# A minibinder against a YlbF family regulator

Target, a YlbF family regulator from Marvinbryantia: MQDTIDIYTKALIRVIQDSREYRAFCRAKNKVSGMPELKKQIDDYRTQVYRLQYEGDTETLYDRVQEFNTEHAQFRRDPLVNEYLNSELAVCRMLQKVAAGLADALDLDLDEVAQEIRS

Starting binder, 73 residues: DEKVIGEISYLLSGGKILMSKPFYFEKNGKKFELDSIFIYRVKSLEELIEIIRNAYRIYEVLYRRFLEEVEKQ

The two are predicted to dock like this:
Amino acid sequence: MQDTIDIYTKALIRVIQDSREYRAFCRAKNKVSGMPELKKQIDDYRTQVYRLQYEGDTETLYDRVQEFNTEHAQFRRDPLVNEYLNSELAVCRMLQKVAAGLADALDLDLDEVAQEIRS
Amino acid sequence: DEKVIGEISYLLSGGKILMSKPFYFEKNGKKFELDSIFIYRVKSLEELIEIIRNAYRIYEVLYRRFLEEVEKQ
């Protein structure tokens, strides 16, 4: 007997895969997949954004971000880079909305953890 | 006029955190943006809390500094 939750989970996955957001990301990903140097530049960009926030002094962070953005301004204006990064973010937001909706509906006693995160 | 996006969203699955932090501030013709997505494998609840606390601290520092730059005009 198929688990009912499994059936609805597969249906939700299909809806996500058919969504405008996911299809837009797939189109951008397919374009970038034929351009390995551009893909590497995008991956390096994401890595630098992570390291920028977690390496170095927080007091210099604003200035370092402004310098980083200036140095990558032309990269971020590339239409394909912009398409890839914006569509990737849209998919992540959609997944996070689904997860938040499930957590809120199920009353998993997460309020104390949420307070620690916000403080 | 004014636009502030300081969204911090995350998802936990299989010992990993997927986090997105689109920060965008715009006021009086000045703007600031930092768009961050990453996946990170956490080893403990303490590490998870610290990653998330740092995200909020980073937001507060960046927004405070942005407002200071706006006031220089």

The site is a helical surface of the target. The binder's strands lie against target residues including Gln53, Val65, Leu89 and Gln96, while its helix meets the stretch from Thr58 to Asp63. Every structure and binding effect here is computed, not measured. Each variant is built on the current lead, initially the starting binder, and compared with it.

## L34N/R65S

Binder Leu34 rests against target Val49, Gln53 and Val65. Binder Arg65 lies on target Tyr62 and forms a salt bridge with Asp63. According to the prediction, this variant binds far worse than the current lead. It cannot be placed reliably on the target. A polar asparagine probably suits the valines poorly, and serine is too short to replace arginine, but the effects cannot be separated.

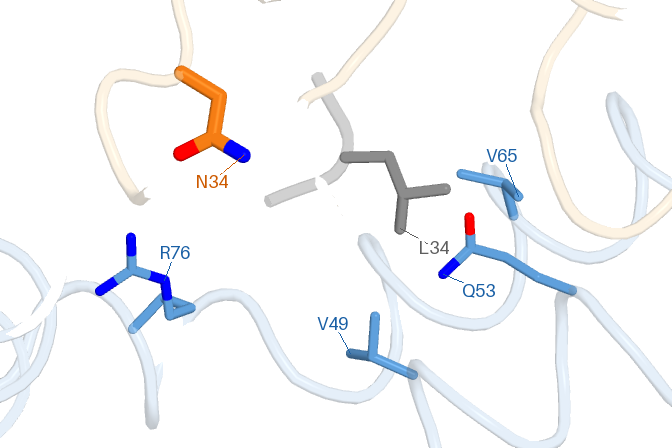
L34N laid onto the earlier design's pose near target Val49, Gln53, Val65 and Arg76, with the old side chain gray, the new orange and target residues blue. Dashes in these pictures mark polar contacts in a single prediction; the text counts only contacts that most of the models share.

## L34F/V61L/R65H

The same binder positions change, along with Val61, which touches target Thr58. This variant is predicted to be a weaker binder than the current lead. Its placement is uncertain, so no new contacts can be read. Losing arginine's reach and charge is one possible cause.

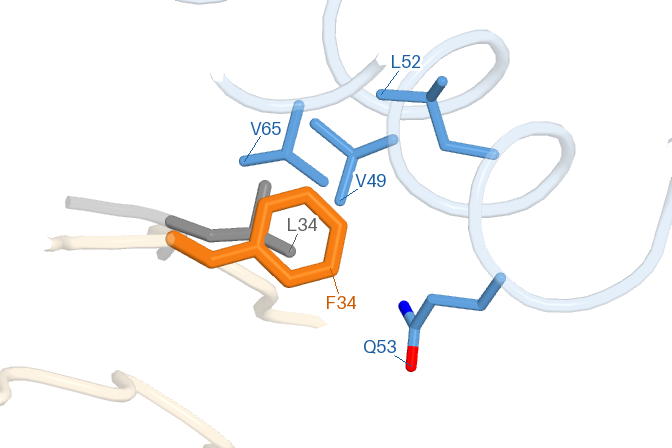
L34F with target Val49, Leu52, Gln53 and Val65.

## Y10F/F32W

Binder Tyr10 grazes target Gln96, and binder Phe32 sits against target Tyr62, Val65 and Gln66. The modelled variant is less able to bind. Again no dependable pose emerges. Tryptophan may be too bulky here, though the lost tyrosine hydroxyl could also matter.

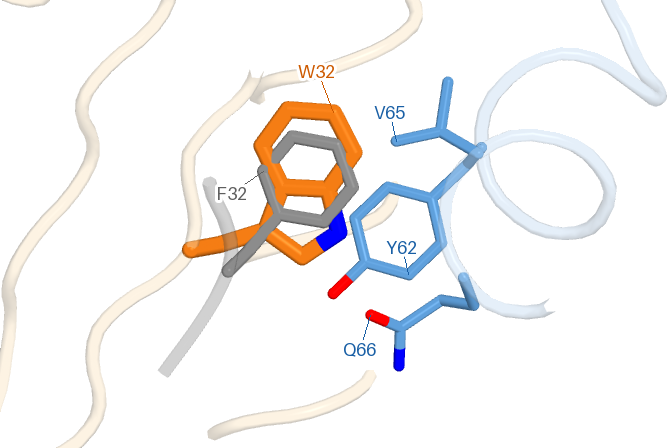
F32W with target Tyr62, Val65 and Gln66.

## M19F/K31I

Both binder residues are peripheral: Met19 brushes target Tyr54 and Gln96, and Lys31 brushes Gln66. The computed verdict is essentially unchanged binding. Binder Phe19 only skims target Gln96, and Ile31 finds no lasting partner. Hydrophobic groups presumably add little unless they can be buried.

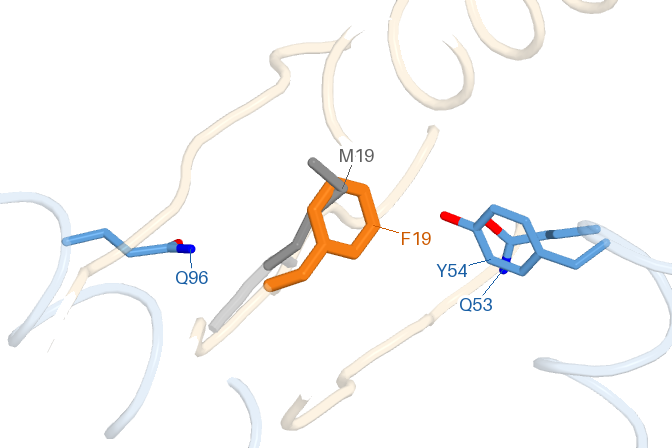
M19F with target Gln53, Tyr54 and Gln96.

## S9N/L34F/N54H

Binder Ser9 makes a backbone hydrogen bond to target Gln96, Leu34 occupies the Val49/Val65 patch, and Asn54 grazes target Tyr54. With these mutations, predicted affinity holds about steady.

Binder Phe34 additionally reaches target Leu52, and His54 hydrogen-bonds to the target's Gln53 backbone. However, binder Asn9 lacks the old hydrogen bond, and contacts with target Cys92 and Tyr54 lapse elsewhere. Gains and losses may cancel.

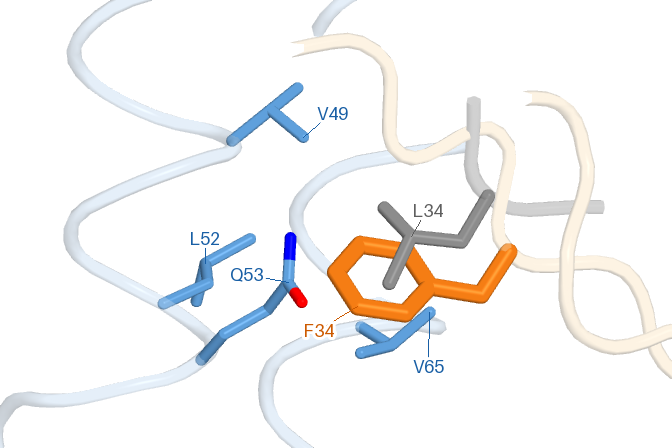
L34F with target Val49, Leu52, Gln53 and Val65.

## K21T/K30L/Y40F

Binder Lys21 hydrogen-bonds to target Gln53, while Lys30 and Tyr40 have no regular partners. With all three replaced, the binder's grip is expected to stay much the same. Binder Thr21 loses the bond, Leu30 brushes target Tyr62, and Phe40 settles against target Tyr50 and Tyr54. The aromatic contact may offset the missing bond.

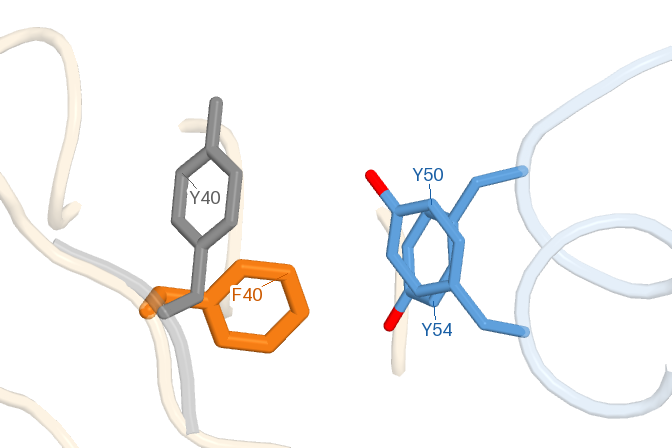
Y40F with target Tyr50 and Tyr54.

## P22Q/R57S

Binder Pro22 lies against target Leu89 and Arg93, and binder Arg57 hydrogen-bonds to target Thr58. The prediction has this variant binding about as well as the current lead. Binder Gln22 keeps only a light touch on target Arg93, and Ser57 loses contact. Either the old contacts matter little, or new ones, such as binder Glu7 against target Arg93, compensate.

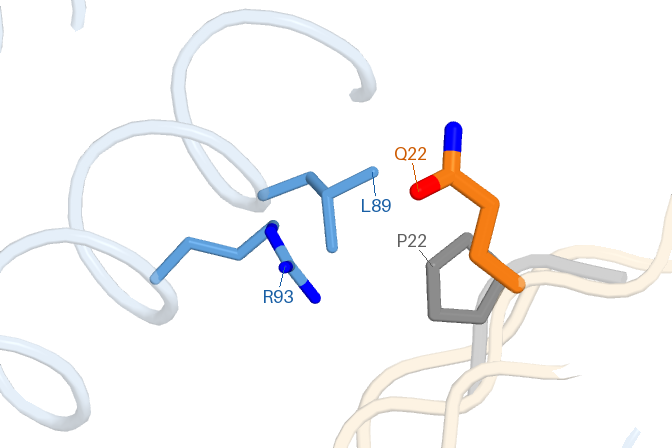
P22Q with target Leu89 and Arg93.

## M19Q/F32L/Y40H

Binder Met19 and Tyr40 are at the fringe, whereas Phe32 contacts target Tyr62, Val65 and Gln66. In predicted binding, this variant hardly differs from the current lead. Binder Leu32 keeps those partners, suggesting that an aromatic ring is not essential there. Binder Gln19 gains a hydrogen bond to target Tyr54 and His40 skims Tyr50 and Tyr54, without evident net benefit.

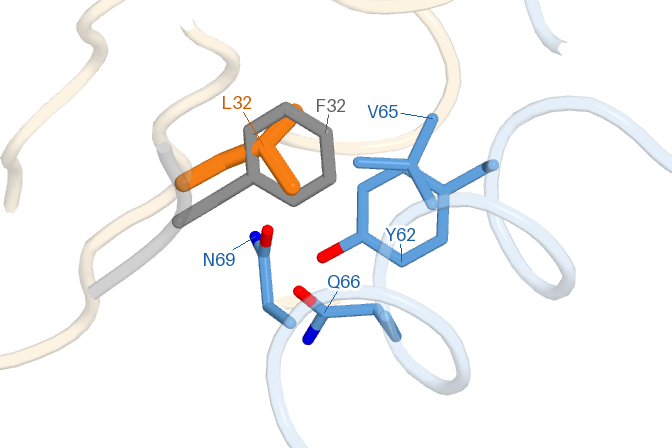
F32L with target Tyr62, Val65, Gln66 and Asn69.

## S9N/S20T/D35E/F38N

Binder Ser9 and Ser20 hydrogen-bond to target Gln96. Binder Asp35 pairs with target Arg76, and Phe38 leans on target Tyr50 and Tyr54. The modelled variant is better able to bind and becomes the current lead, carrying all these mutations forward.

Binder Asn9, Thr20 and Glu35 retain the polar bonds, and the latter two also reach target Leu89. Binder Asn38 stays against target Tyr50. Threonine's extra methyl and glutamate's extra methylene plausibly add packing without sacrificing polar chemistry, though no mutation can be credited alone.

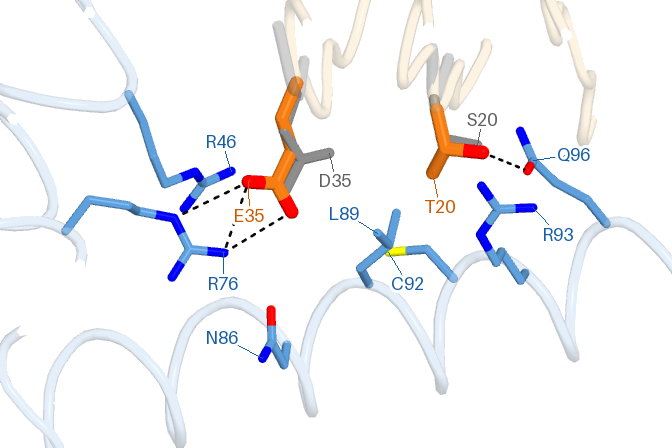
S20T and D35E with target Arg46, Arg76, Asn86, Leu89, Cys92, Arg93 and Gln96.

## E7D/E35Y/I49F/R64S

In the current lead, binder Glu7, Glu35 and Arg64 form salt bridges with target Arg93, Arg76 and Glu59, respectively. Binder Ile49 touches target Glu116 and Ile117. The computed verdict is greatly reduced binding. No trustworthy pose remains. Shortening one charged side chain and neutralizing two others may disrupt the charge pairing, while the new rings may crowd the interface.

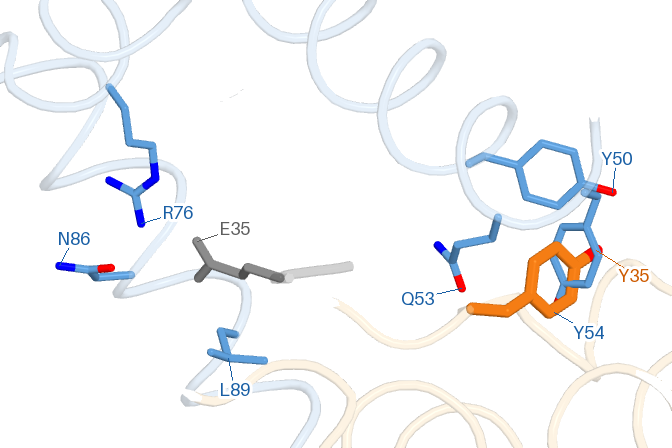
E35Y laid onto the earlier design's pose near target Tyr50, Gln53, Tyr54, Arg76, Asn86 and Leu89.

## P22I/K30L/I58Q

Binder Pro22 now touches target Arg93, Lys30 has no stable partner, and binder Ile58 sits against target Gln53 and Tyr54. With these mutations, predicted affinity rises, and the variant becomes the current lead.

Binder Ile22 spans target Leu89 and Arg93. Binder Gln58 hydrogen-bonds to the target's Gln53 backbone, which isoleucine's side chain cannot do, and contacts Leu61. Those changes seem likelier contributors than binder Leu30, which merely brushes target Tyr62. The salt bridge from binder Glu35 to target Arg76 disappears, so it appears dispensable.

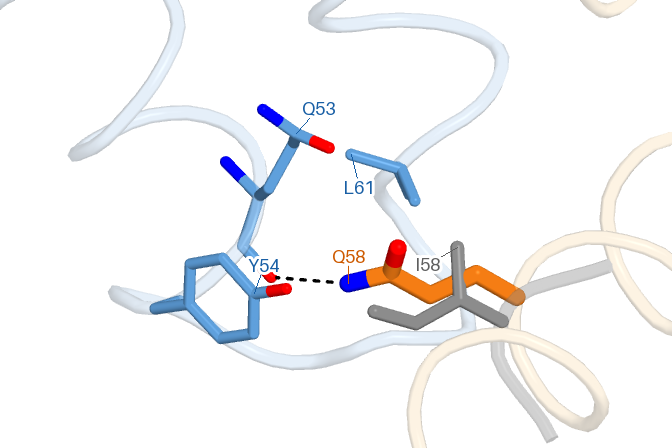
I58Q with target Gln53, Tyr54 and Leu61.

## N9D/L11M

Binder Asn9 bonds through its backbone to target Gln96, and Leu11 lightly touches target Leu95, Gln96 and Ala99. The binder's hold is expected to remain about the same. Binder Asp9 keeps the bond, which needs no particular side chain. Binder Met11 fits more closely against the same neighbors, without a clear gain.

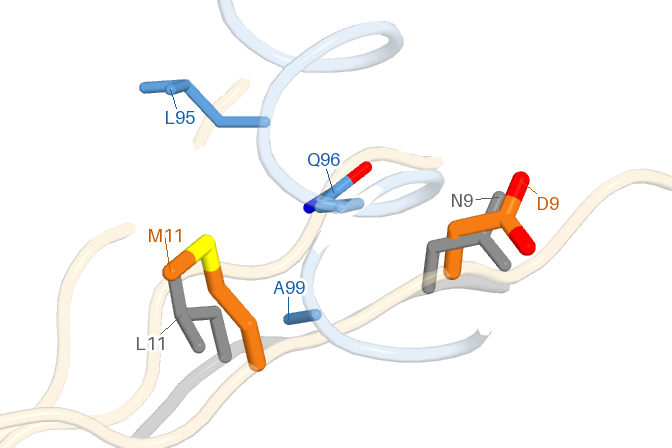
L11M and N9D with target Leu95, Gln96 and Ala99.

## L11A/I22F/R65F/E69A

Binder Leu11 skims the area around target Leu95, and Ile22 covers target Leu89 and Arg93. Binder Arg65 and Glu69 both touch target Tyr62, the first pairing with Asp63 and the second uncomfortably near its like charge. According to the prediction, this variant binds worse than the current lead.

Binder Ala11 touches only target Gln96, and Phe22 loses Leu89. Binder Phe65 and Ala69 still meet target Tyr62, but the salt bridge is gone. These losses apparently outweigh any relief from repulsion.

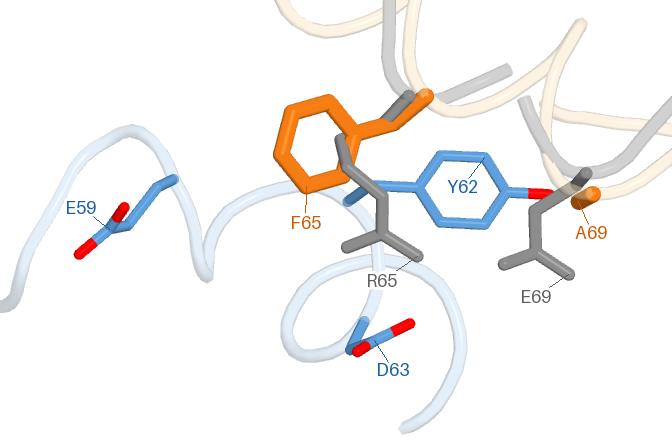
R65F and E69A with target Glu59, Tyr62 and Asp63.

## L34F/L45K

In the current lead, binder Leu34 touches target Gln53 and Val65, while Leu45 makes no consistent contact. This variant is a stronger binder in the prediction and becomes the current lead.

Binder Phe34 also reaches target Val49, plausibly filling the patch better. Binder Lys45 stays off the target, though it could act indirectly. Earlier variants containing L34F fared worse or about the same, so any benefit seems to depend on the surrounding sequence.

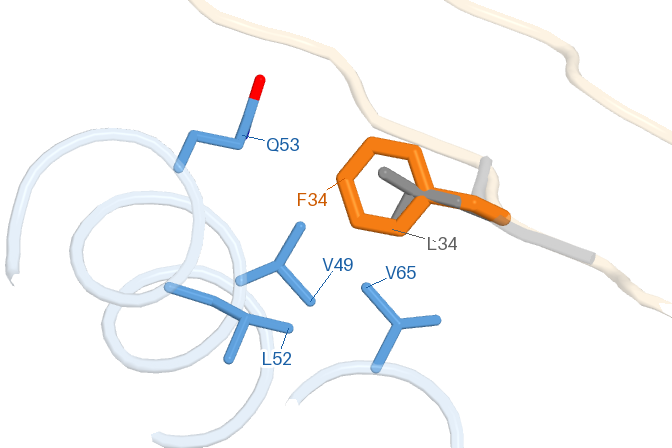
L34F with target Val49, Leu52, Gln53 and Val65.

## I22V/N38F/N54R/Q58I

Binder Asn38 and Gln58 now both hydrogen-bond to target Gln53. Binder Ile22 covers target Leu89 and Arg93, and Asn54 grazes target Gln53, Tyr54 and Thr58. The modelled variant is less able to bind.

Binder Phe38 and Ile58 make only nonpolar contacts, and Val22 loses target Arg93. Binder Arg54 adds hydrogen bonds to target Thr58 and the Gln53 backbone, but these apparently fail to compensate.

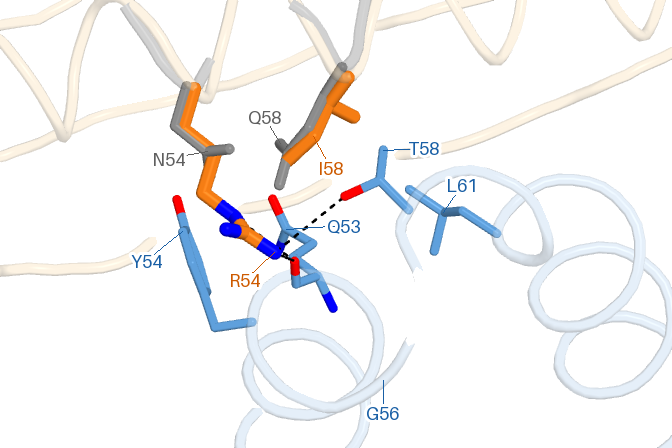
Q58I and N54R with target Gln53, Tyr54, Gly56, Thr58 and Leu61.

## N38K/K45L

Binder Asn38 hydrogen-bonds to target Gln53, and Lys45 lies away from the target. The computed verdict is reduced binding. Binder Lys38 rests against target Tyr50 without that bond, and Leu45 makes no lasting contact. Losing the short amide is a plausible cause, but the reversal at binder position 45 may also contribute.

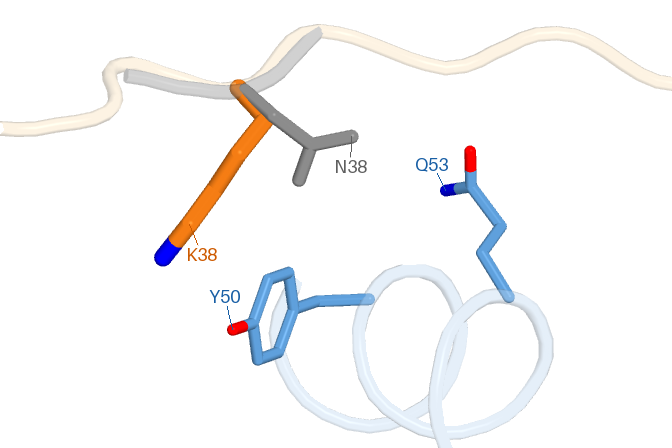
N38K with target Tyr50 and Gln53.

## What this target wants from a binder

The best design carries S9N/S20T/P22I/K30L/L34F/D35E/F38N/L45K/I58Q. It has a confidently modelled interface and is predicted to bind far better than the starting binder.

Final binder: DEKVIGEINYLLSGGKILMTKIFYFEKNGLKFEFESINIYRVKSKEELIEIIRNAYRQYEVLYRRFLEEVEKQ

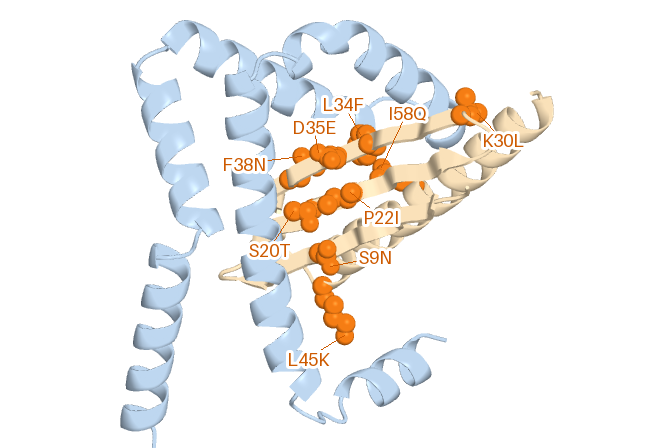
The final complex, with the target pale blue, the binder pale orange and side chains that differ from the start as orange spheres.

The predictions favor hydrophobic side chains at binder positions 32 and 34, around target Val65. Phenylalanine or leucine fits either, with phenylalanine at 34 in the best design. Threonine at binder position 20 and isoleucine at 22 cover target Leu89, alongside binder Ile37.

They also favor hydrogen-bonding partners for the target's glutamines. Target Gln53 engages binder Lys21, Ser36, Asn38 and Gln58, while target Gln96 engages binder Thr20 and the backbone at positions 9 and 18. Along the binder's helix, Arg65 is worth keeping against target Tyr62 and Asp63, since every variant replacing it fares worse.

The predictions argue against asparagine at binder position 34, tryptophan at 32, giving up the amides at 38 and 58, and disturbing several salt bridges at once. Because the mutations always come in groups, these preferences remain inferences about individual positions.